# Fitting a minibinder to the helical surface of CsoR

The binding site on CsoR, a bacterial copper-sensing transcriptional repressor, mixes two kinds of chemistry. Its helices display oily side chains that favor burial alongside charged and polar ones that favor water. A binder has to cover the first kind without leaving the second stranded, deprived of both solvent and partners.

The target sequence is: MQHKLDQKLKKRAIHRAKIIRGQLDGLIKAIEGEVYCPTLLEQSLSIQGSLKSLDAFLLENHLKTHVTHQIKHEGRANQAVKELIKVFTLSNK

The starting minibinder, 80 residues long, is: DTDEEIDELVDEILVALNAWAERQADDPDGEPFKRLLYTFGGVTPAEFAAATTREERLRLALAAARRLARRLRRILKRLQ

Here is the predicted structure of the unmutated complex.
């Protein structure tokens, strides 16, 4: 069932976002504590990496729920290919 | 999802993308066709212009589709 699959993937995405929220909380505390700037930068870059990982997970959800079905239909295939290229580019920035 | 489930998803996309490329090789000026070649195929506009036969255009598109599938597989498996 597509709705149930979306709910499982939604729960996993929320969990990953909560981890990122904890990382941001840690960064805030480090800034408040006047931690050495290169260390703050390393933390910021790590958070960016975690967000990129979440983006790729969202890409997987989109592929499973929409793209596989749309790309098979001649009337929608061009749009589905456009979306596939777009979301791939967004998830890899 | 397991590695096996990811492989099935990507294989399904690749099969569909190959079928789409077969249809689009007859109308190669379509925006999604050129985007696939330039983004994933390593094809320059000059190389696209030189691919004047359907067979040449299709060969380029199928190679680009395989490359897209490989990159998708790599990204999705890295996150499991």

All structures and binding changes here come from computational prediction, not measurement. Each mutant is compared with the parent, meaning the best design at that point.

## W to F at position 20

The interaction made by the mutant with W to F at position 20 is predicted to lose strength against the parent. In the binder's first helix, W20 rests on target A77 and V81 and hydrogen bonds to target N78. The mutant cannot be placed reliably, but phenylalanine's smaller ring and lack of an NH donor could both matter.

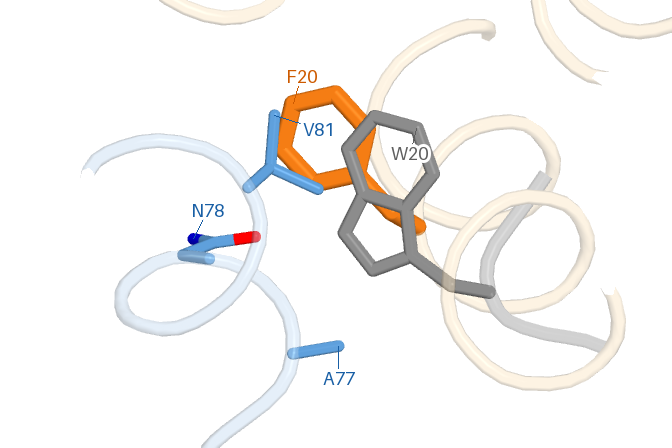
W to F at position 20, with the old side chain in gray, the new one in orange, and target A77, N78 and V81 in blue. Only one of the repeated predictions is pictured each time, with dashes for its possible hydrogen bonds; a bond that most other predictions lack is treated as absent in the text.

## R to Q at position 71

Under R to Q at position 71, predicted binding is essentially unaffected. Both side chains reach from the binder's fourth helix to lie against target F88, suggesting that this contact does not need a positive charge. The parent keeps R71.

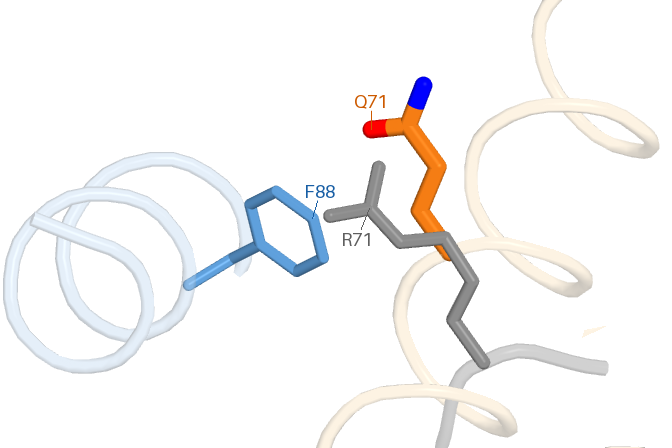
R to Q at position 71, beside target F88.

## L to H at position 68

If L to H at position 68 is tested, it should come out behind the parent. Binder L68, in the fourth helix, makes a hydrophobic contact with target L84. The mutant's binding geometry is uncertain, though a polar imidazole is plausibly a poor partner for that leucine.

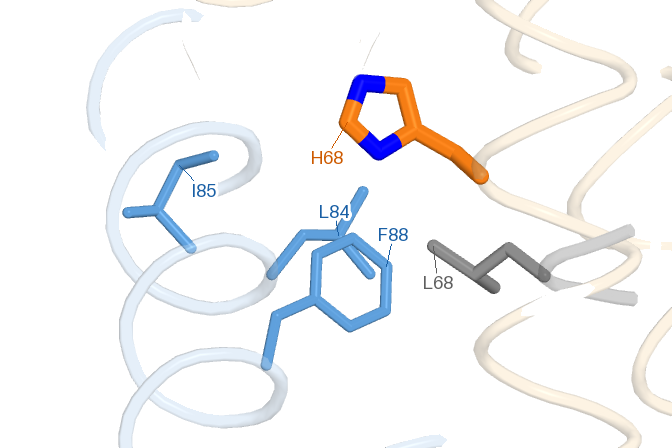
L to H at position 68, with target L84, I85 and F88.

## L to Y at position 76

With L to Y at position 76, the modelled interaction loses strength against the parent. Binder L76, further along the fourth helix, leans on target E60, whose methylene groups offer some nonpolar surface. Tyrosine may be too bulky here, but there is no dependable structure of the mutant to confirm a clash.

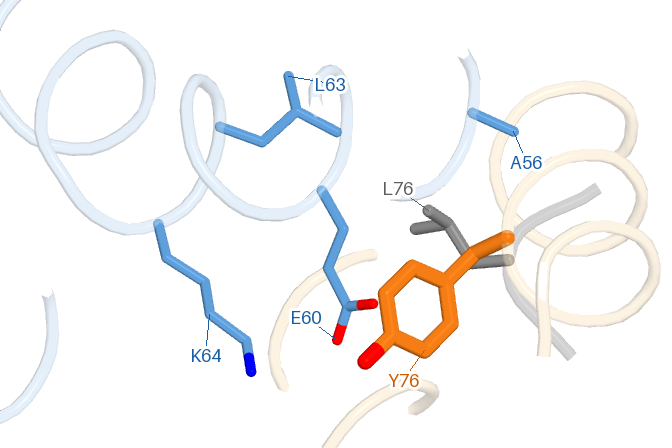
L to Y at position 76, overlaid on the parent's pose with target A56, E60, L63 and K64.

## A to V at position 16

Under A to V at position 16, computed binding is worse. The methyl group of binder A16 touches target I71, while valine's contacts remain unresolved. Valine branches at its beta carbon, right beside the backbone, a shape that may sit awkwardly in the binder's first helix.

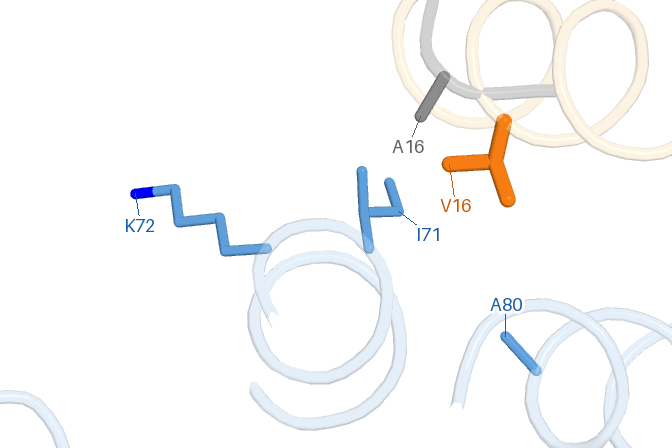
A to V at position 16, near target I71, K72 and A80.

## L to Y at position 17 and R to L at position 71

A mutant combining L to Y at position 17 with R to L at position 71 is expected to come out behind the parent. In the parent, binder L17 meets target I71, and binder R71 meets target F88. With no trustworthy arrangement for the mutant and neither mutation tried alone, the loss cannot be assigned to either.

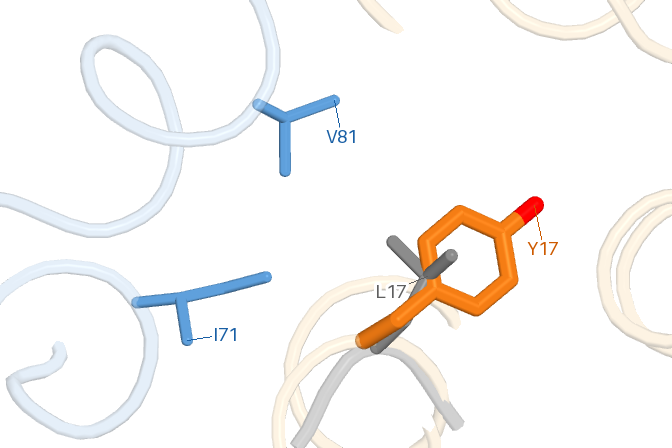
L to Y at position 17, overlaid on the parent's pose with target I71 and V81.

## W to Y at position 20

The predicted interaction loses strength with W to Y at position 20. Tyrosine is aromatic and can donate a hydrogen bond, yet the mutant has no well-defined placement. Tryptophan's particular geometry may be what lets it cover target A77 and V81 while also reaching N78.

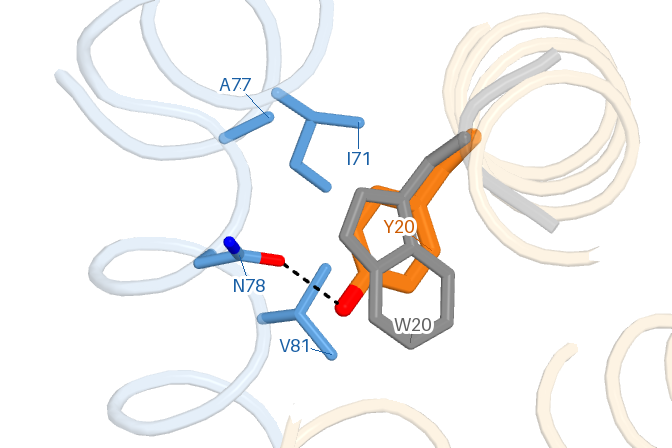
W to Y at position 20, among target I71, A77, N78 and V81.

## L to S at position 9

Under L to S at position 9, binding is predicted to be worse. Binder L9, in the first helix, nestles against target L63 and K64. Where serine would sit is unclear, but it is probably too short and polar to replace that packing.

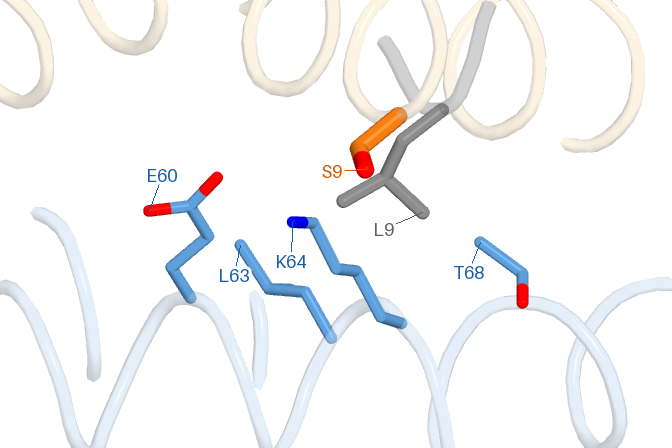
L to S at position 9, with target E60, L63, K64 and T68.

## F to W at position 40

If F to W at position 40 is tested, it is expected to trail the parent. Binder F40 extends from the second helix onto target I85 and F88. The larger indole may not fit the same space, although the mutant complex is too uncertain to show this.

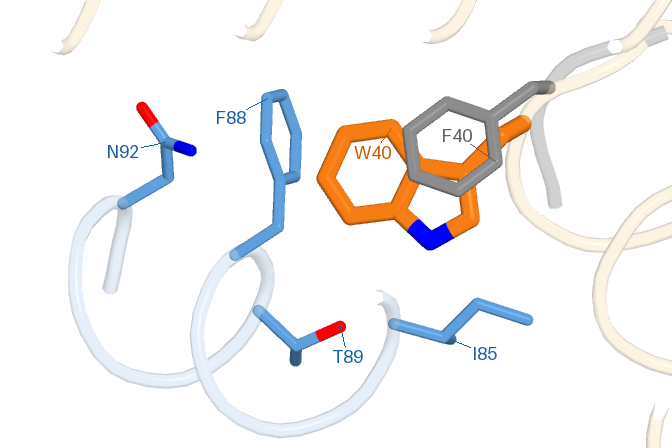
F to W at position 40, overlaid on the parent's pose with target I85, F88, T89 and N92.

## L to H at position 79

The interaction made by the mutant with L to H at position 79 is predicted to gain strength over the parent. Near the end of the binder's fourth helix, L79 touches only target A56. H79 keeps that contact, adds target K52 and S53, and makes a backbone hydrogen bond to S53. A polar residue seems better suited to this polar edge of the site. H79 is carried forward.

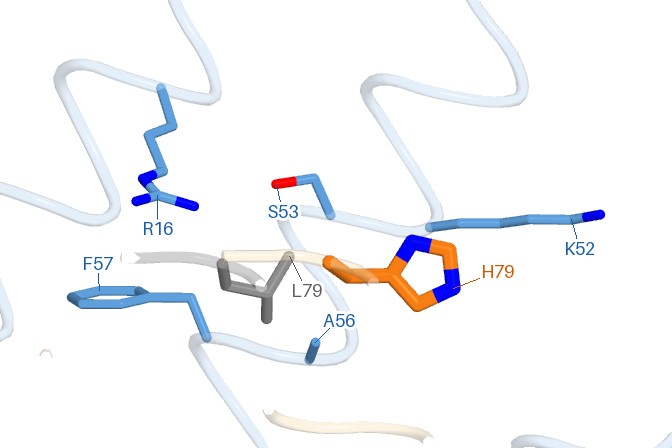
L to H at position 79, with target K52, S53, A56 and F57.

## W to N at position 20

Under W to N at position 20, modelled binding is worse, and no reliable binding mode emerges. Asparagine could in principle hydrogen bond to target N78, but it lacks the broad face that tryptophan lays on target A77 and V81. Hydrogen bonding capacity alone appears insufficient.

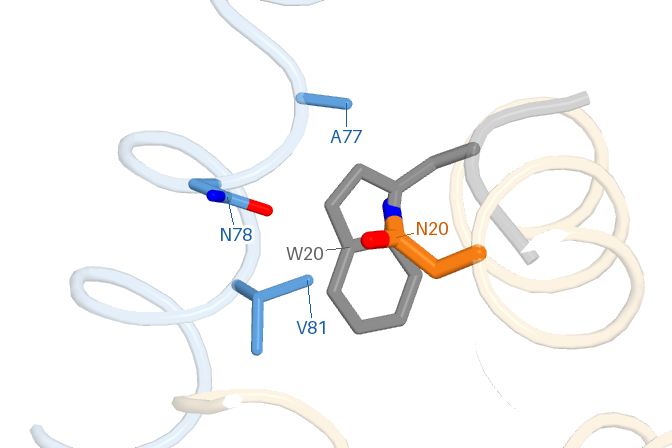
W to N at position 20, beside target A77, N78 and V81.

## R to Q at position 71

If R to Q at position 71 is tested in the current parent, it should come out level with it. Glutamine again preserves arginine's contact with target F88, supporting the idea that the charge is dispensable. R71 stays.

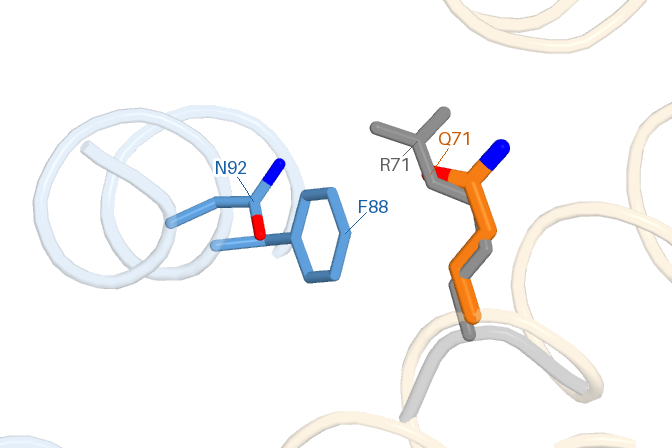
R to Q at position 71, with target F88 and N92.

## G to N at position 30

With G to N at position 30, the computed interaction gains strength over the parent. G30 lies in a binder loop and has no consistent contact with CsoR, whereas N30 hydrogen bonds to target N78. Binder Q24 loses its own hydrogen bond to that residue, so this is an exchange of partners, perhaps for one with better geometry. N30 joins the parent.

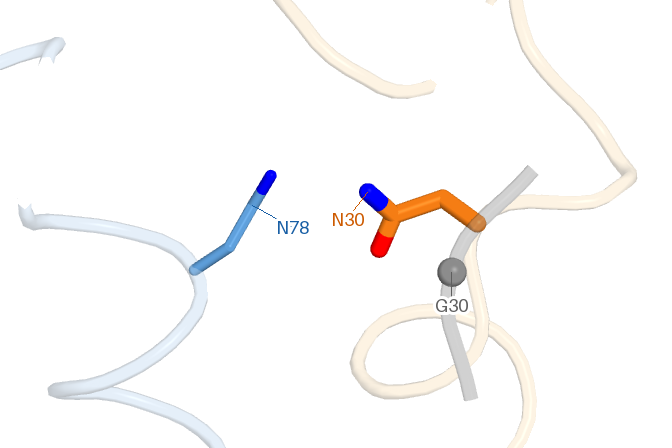
G to N at position 30, beside target N78.

## I to F at position 75

Under I to F at position 75, predicted binding is better. From the binder's fourth helix, I75 contacts target F88 and N92, while F75 spreads across target D55, A56, L59, F88 and S91. Nearby, binder L72 gains target L59 and binder L76 gains target A56. The ring appears to fill space between two helical stretches of CsoR, helping its neighbors settle. F75 is retained.

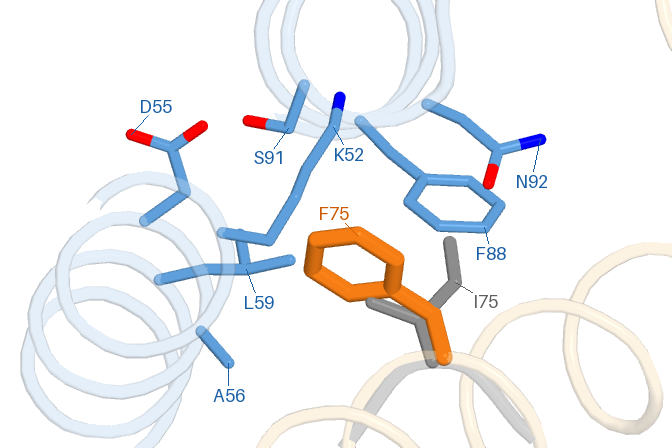
I to F at position 75, among target D55, A56, L59, F88, S91 and N92.

## L to Q at position 68

If L to Q at position 68 is tested, it is expected to come out far behind the parent. L68 contacts target L84, but Q68 lies against target F88 instead. Binder R71 and F75 both lose contact with that ring, and binder T39 loses target I85. A polar amide in this hydrophobic patch seems to disturb packing well beyond its own position.

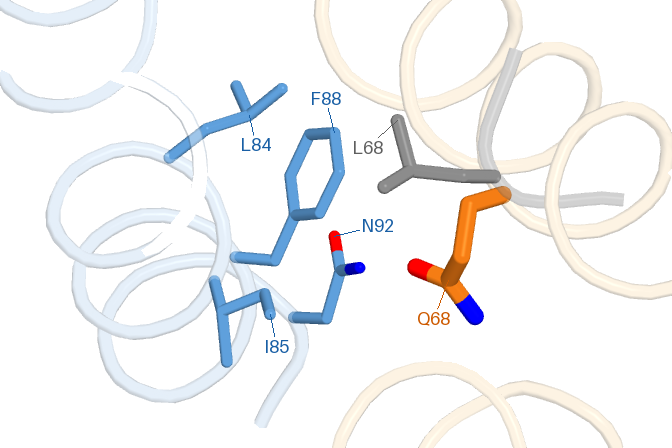
L to Q at position 68, with target L84, I85, F88 and N92.

## F to S at position 40

The modelled interaction loses strength with F to S at position 40. F40 covers target I85 and F88, whereas serine makes no lasting contact. Binder L9 picks up target E60 and binder L68 picks up target F88, but binder N30, L72 and F75 lose their links to target N78, L59 and F88, respectively. The phenyl ring probably helps seat the whole binder.

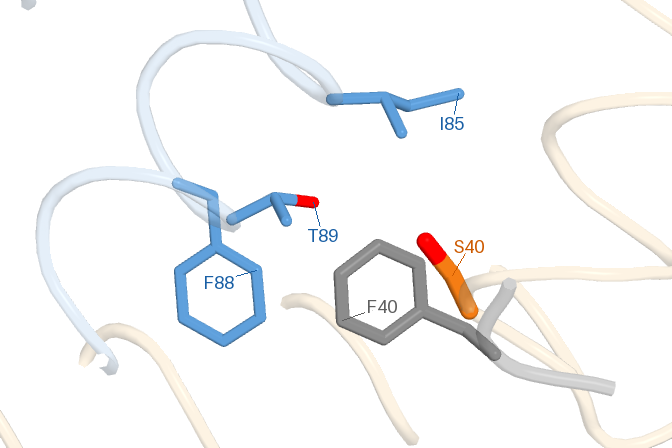
F to S at position 40, near target I85, F88 and T89.

## D to S at position 1 and A to L at position 16

Under D to S at position 1 together with A to L at position 16, computed binding is better. Binder D1 forms a salt bridge with target K64 but sits close to the like charge of target E60. S1 gives up the bridge and hydrogen bonds to E60, presumably relieving repulsion.

Meanwhile, binder L16 reaches target T68, I71 and K72, where alanine touches only I71. Leucine branches farther from the backbone than valine and suits helices better. Binder L9, I13 and L17 also gain contacts with target E60, V67 and L84, respectively. Both mutations are carried forward, though their separate contributions are unknown.

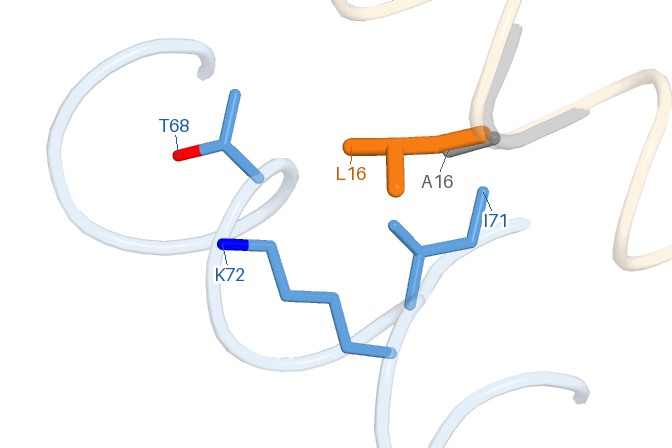
A to L at position 16, with target T68, I71 and K72.

## H to N at position 79

If H to N at position 79 is tested, it should come out level with the parent. Both residues lie against target K52 and make a backbone hydrogen bond to target S53, so the imidazole ring itself seems unnecessary. The parent keeps H79.

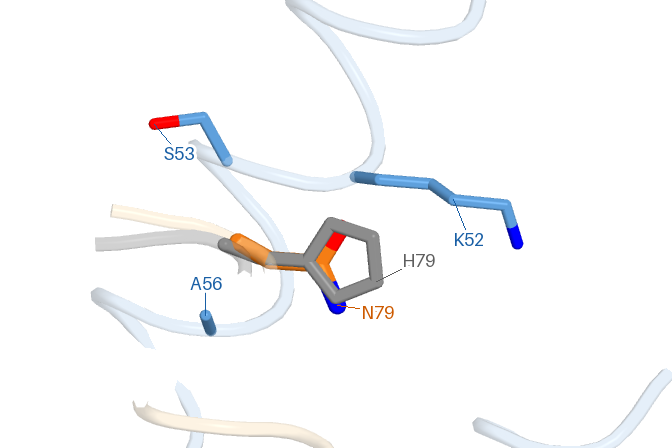
H to N at position 79, beside target K52, S53 and A56.

## The resulting design

The best design overall carries S1, L16, N30, F75 and H79. It is predicted to bind far better than the starting design, and its interface is modelled with confidence.

Its sequence is: STDEEIDELVDEILVLLNAWAERQADDPDNEPFKRLLYTFGGVTPAEFAAATTREERLRLALAAARRLARRLRRFLKRHQ

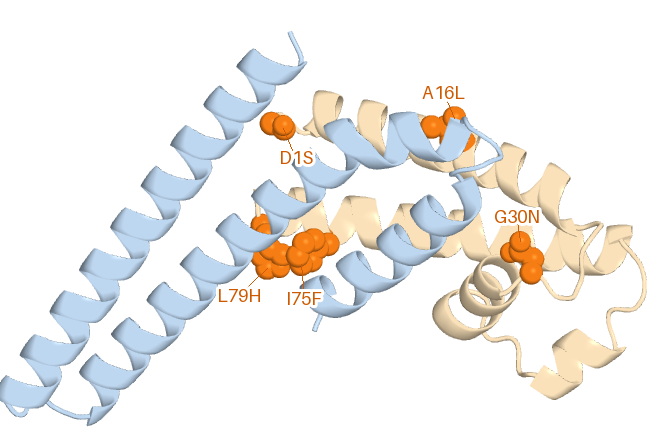
The whole final complex, with the target in pale blue, the binder in pale orange, and side chains that differ from the start as orange spheres.

## What CsoR asks of a binder

The predictions favor a closely fitted hydrophobic center. Phenylalanines at binder positions 40 and 75 meet target F88, while binder L9, I13, L17, L72 and L76 cover the surface around target L59, L63, V67 and I71. Leucine is preferred at binder position 68, even though its contact with target L84 is not a steady feature of the final model. At binder position 20, tryptophan combines packing with a hydrogen bond and outranks every replacement tried.

Around the rim, the predictions favor polar side chains: asparagine at binder position 30 for target N78, and histidine or asparagine at 79 for target K52 and S53. Binder position 71 accepts arginine or glutamine. Binder S1 and L16 are supported as a pair.

The changes they disfavor in the binder are polar substitutions at 9, 40 and 68, smaller residues at 20, and valine at 16. Added bulk has to be judged locally, since phenylalanine at 75 improves predicted binding while tryptophan at 40 and tyrosine at 76 weaken it.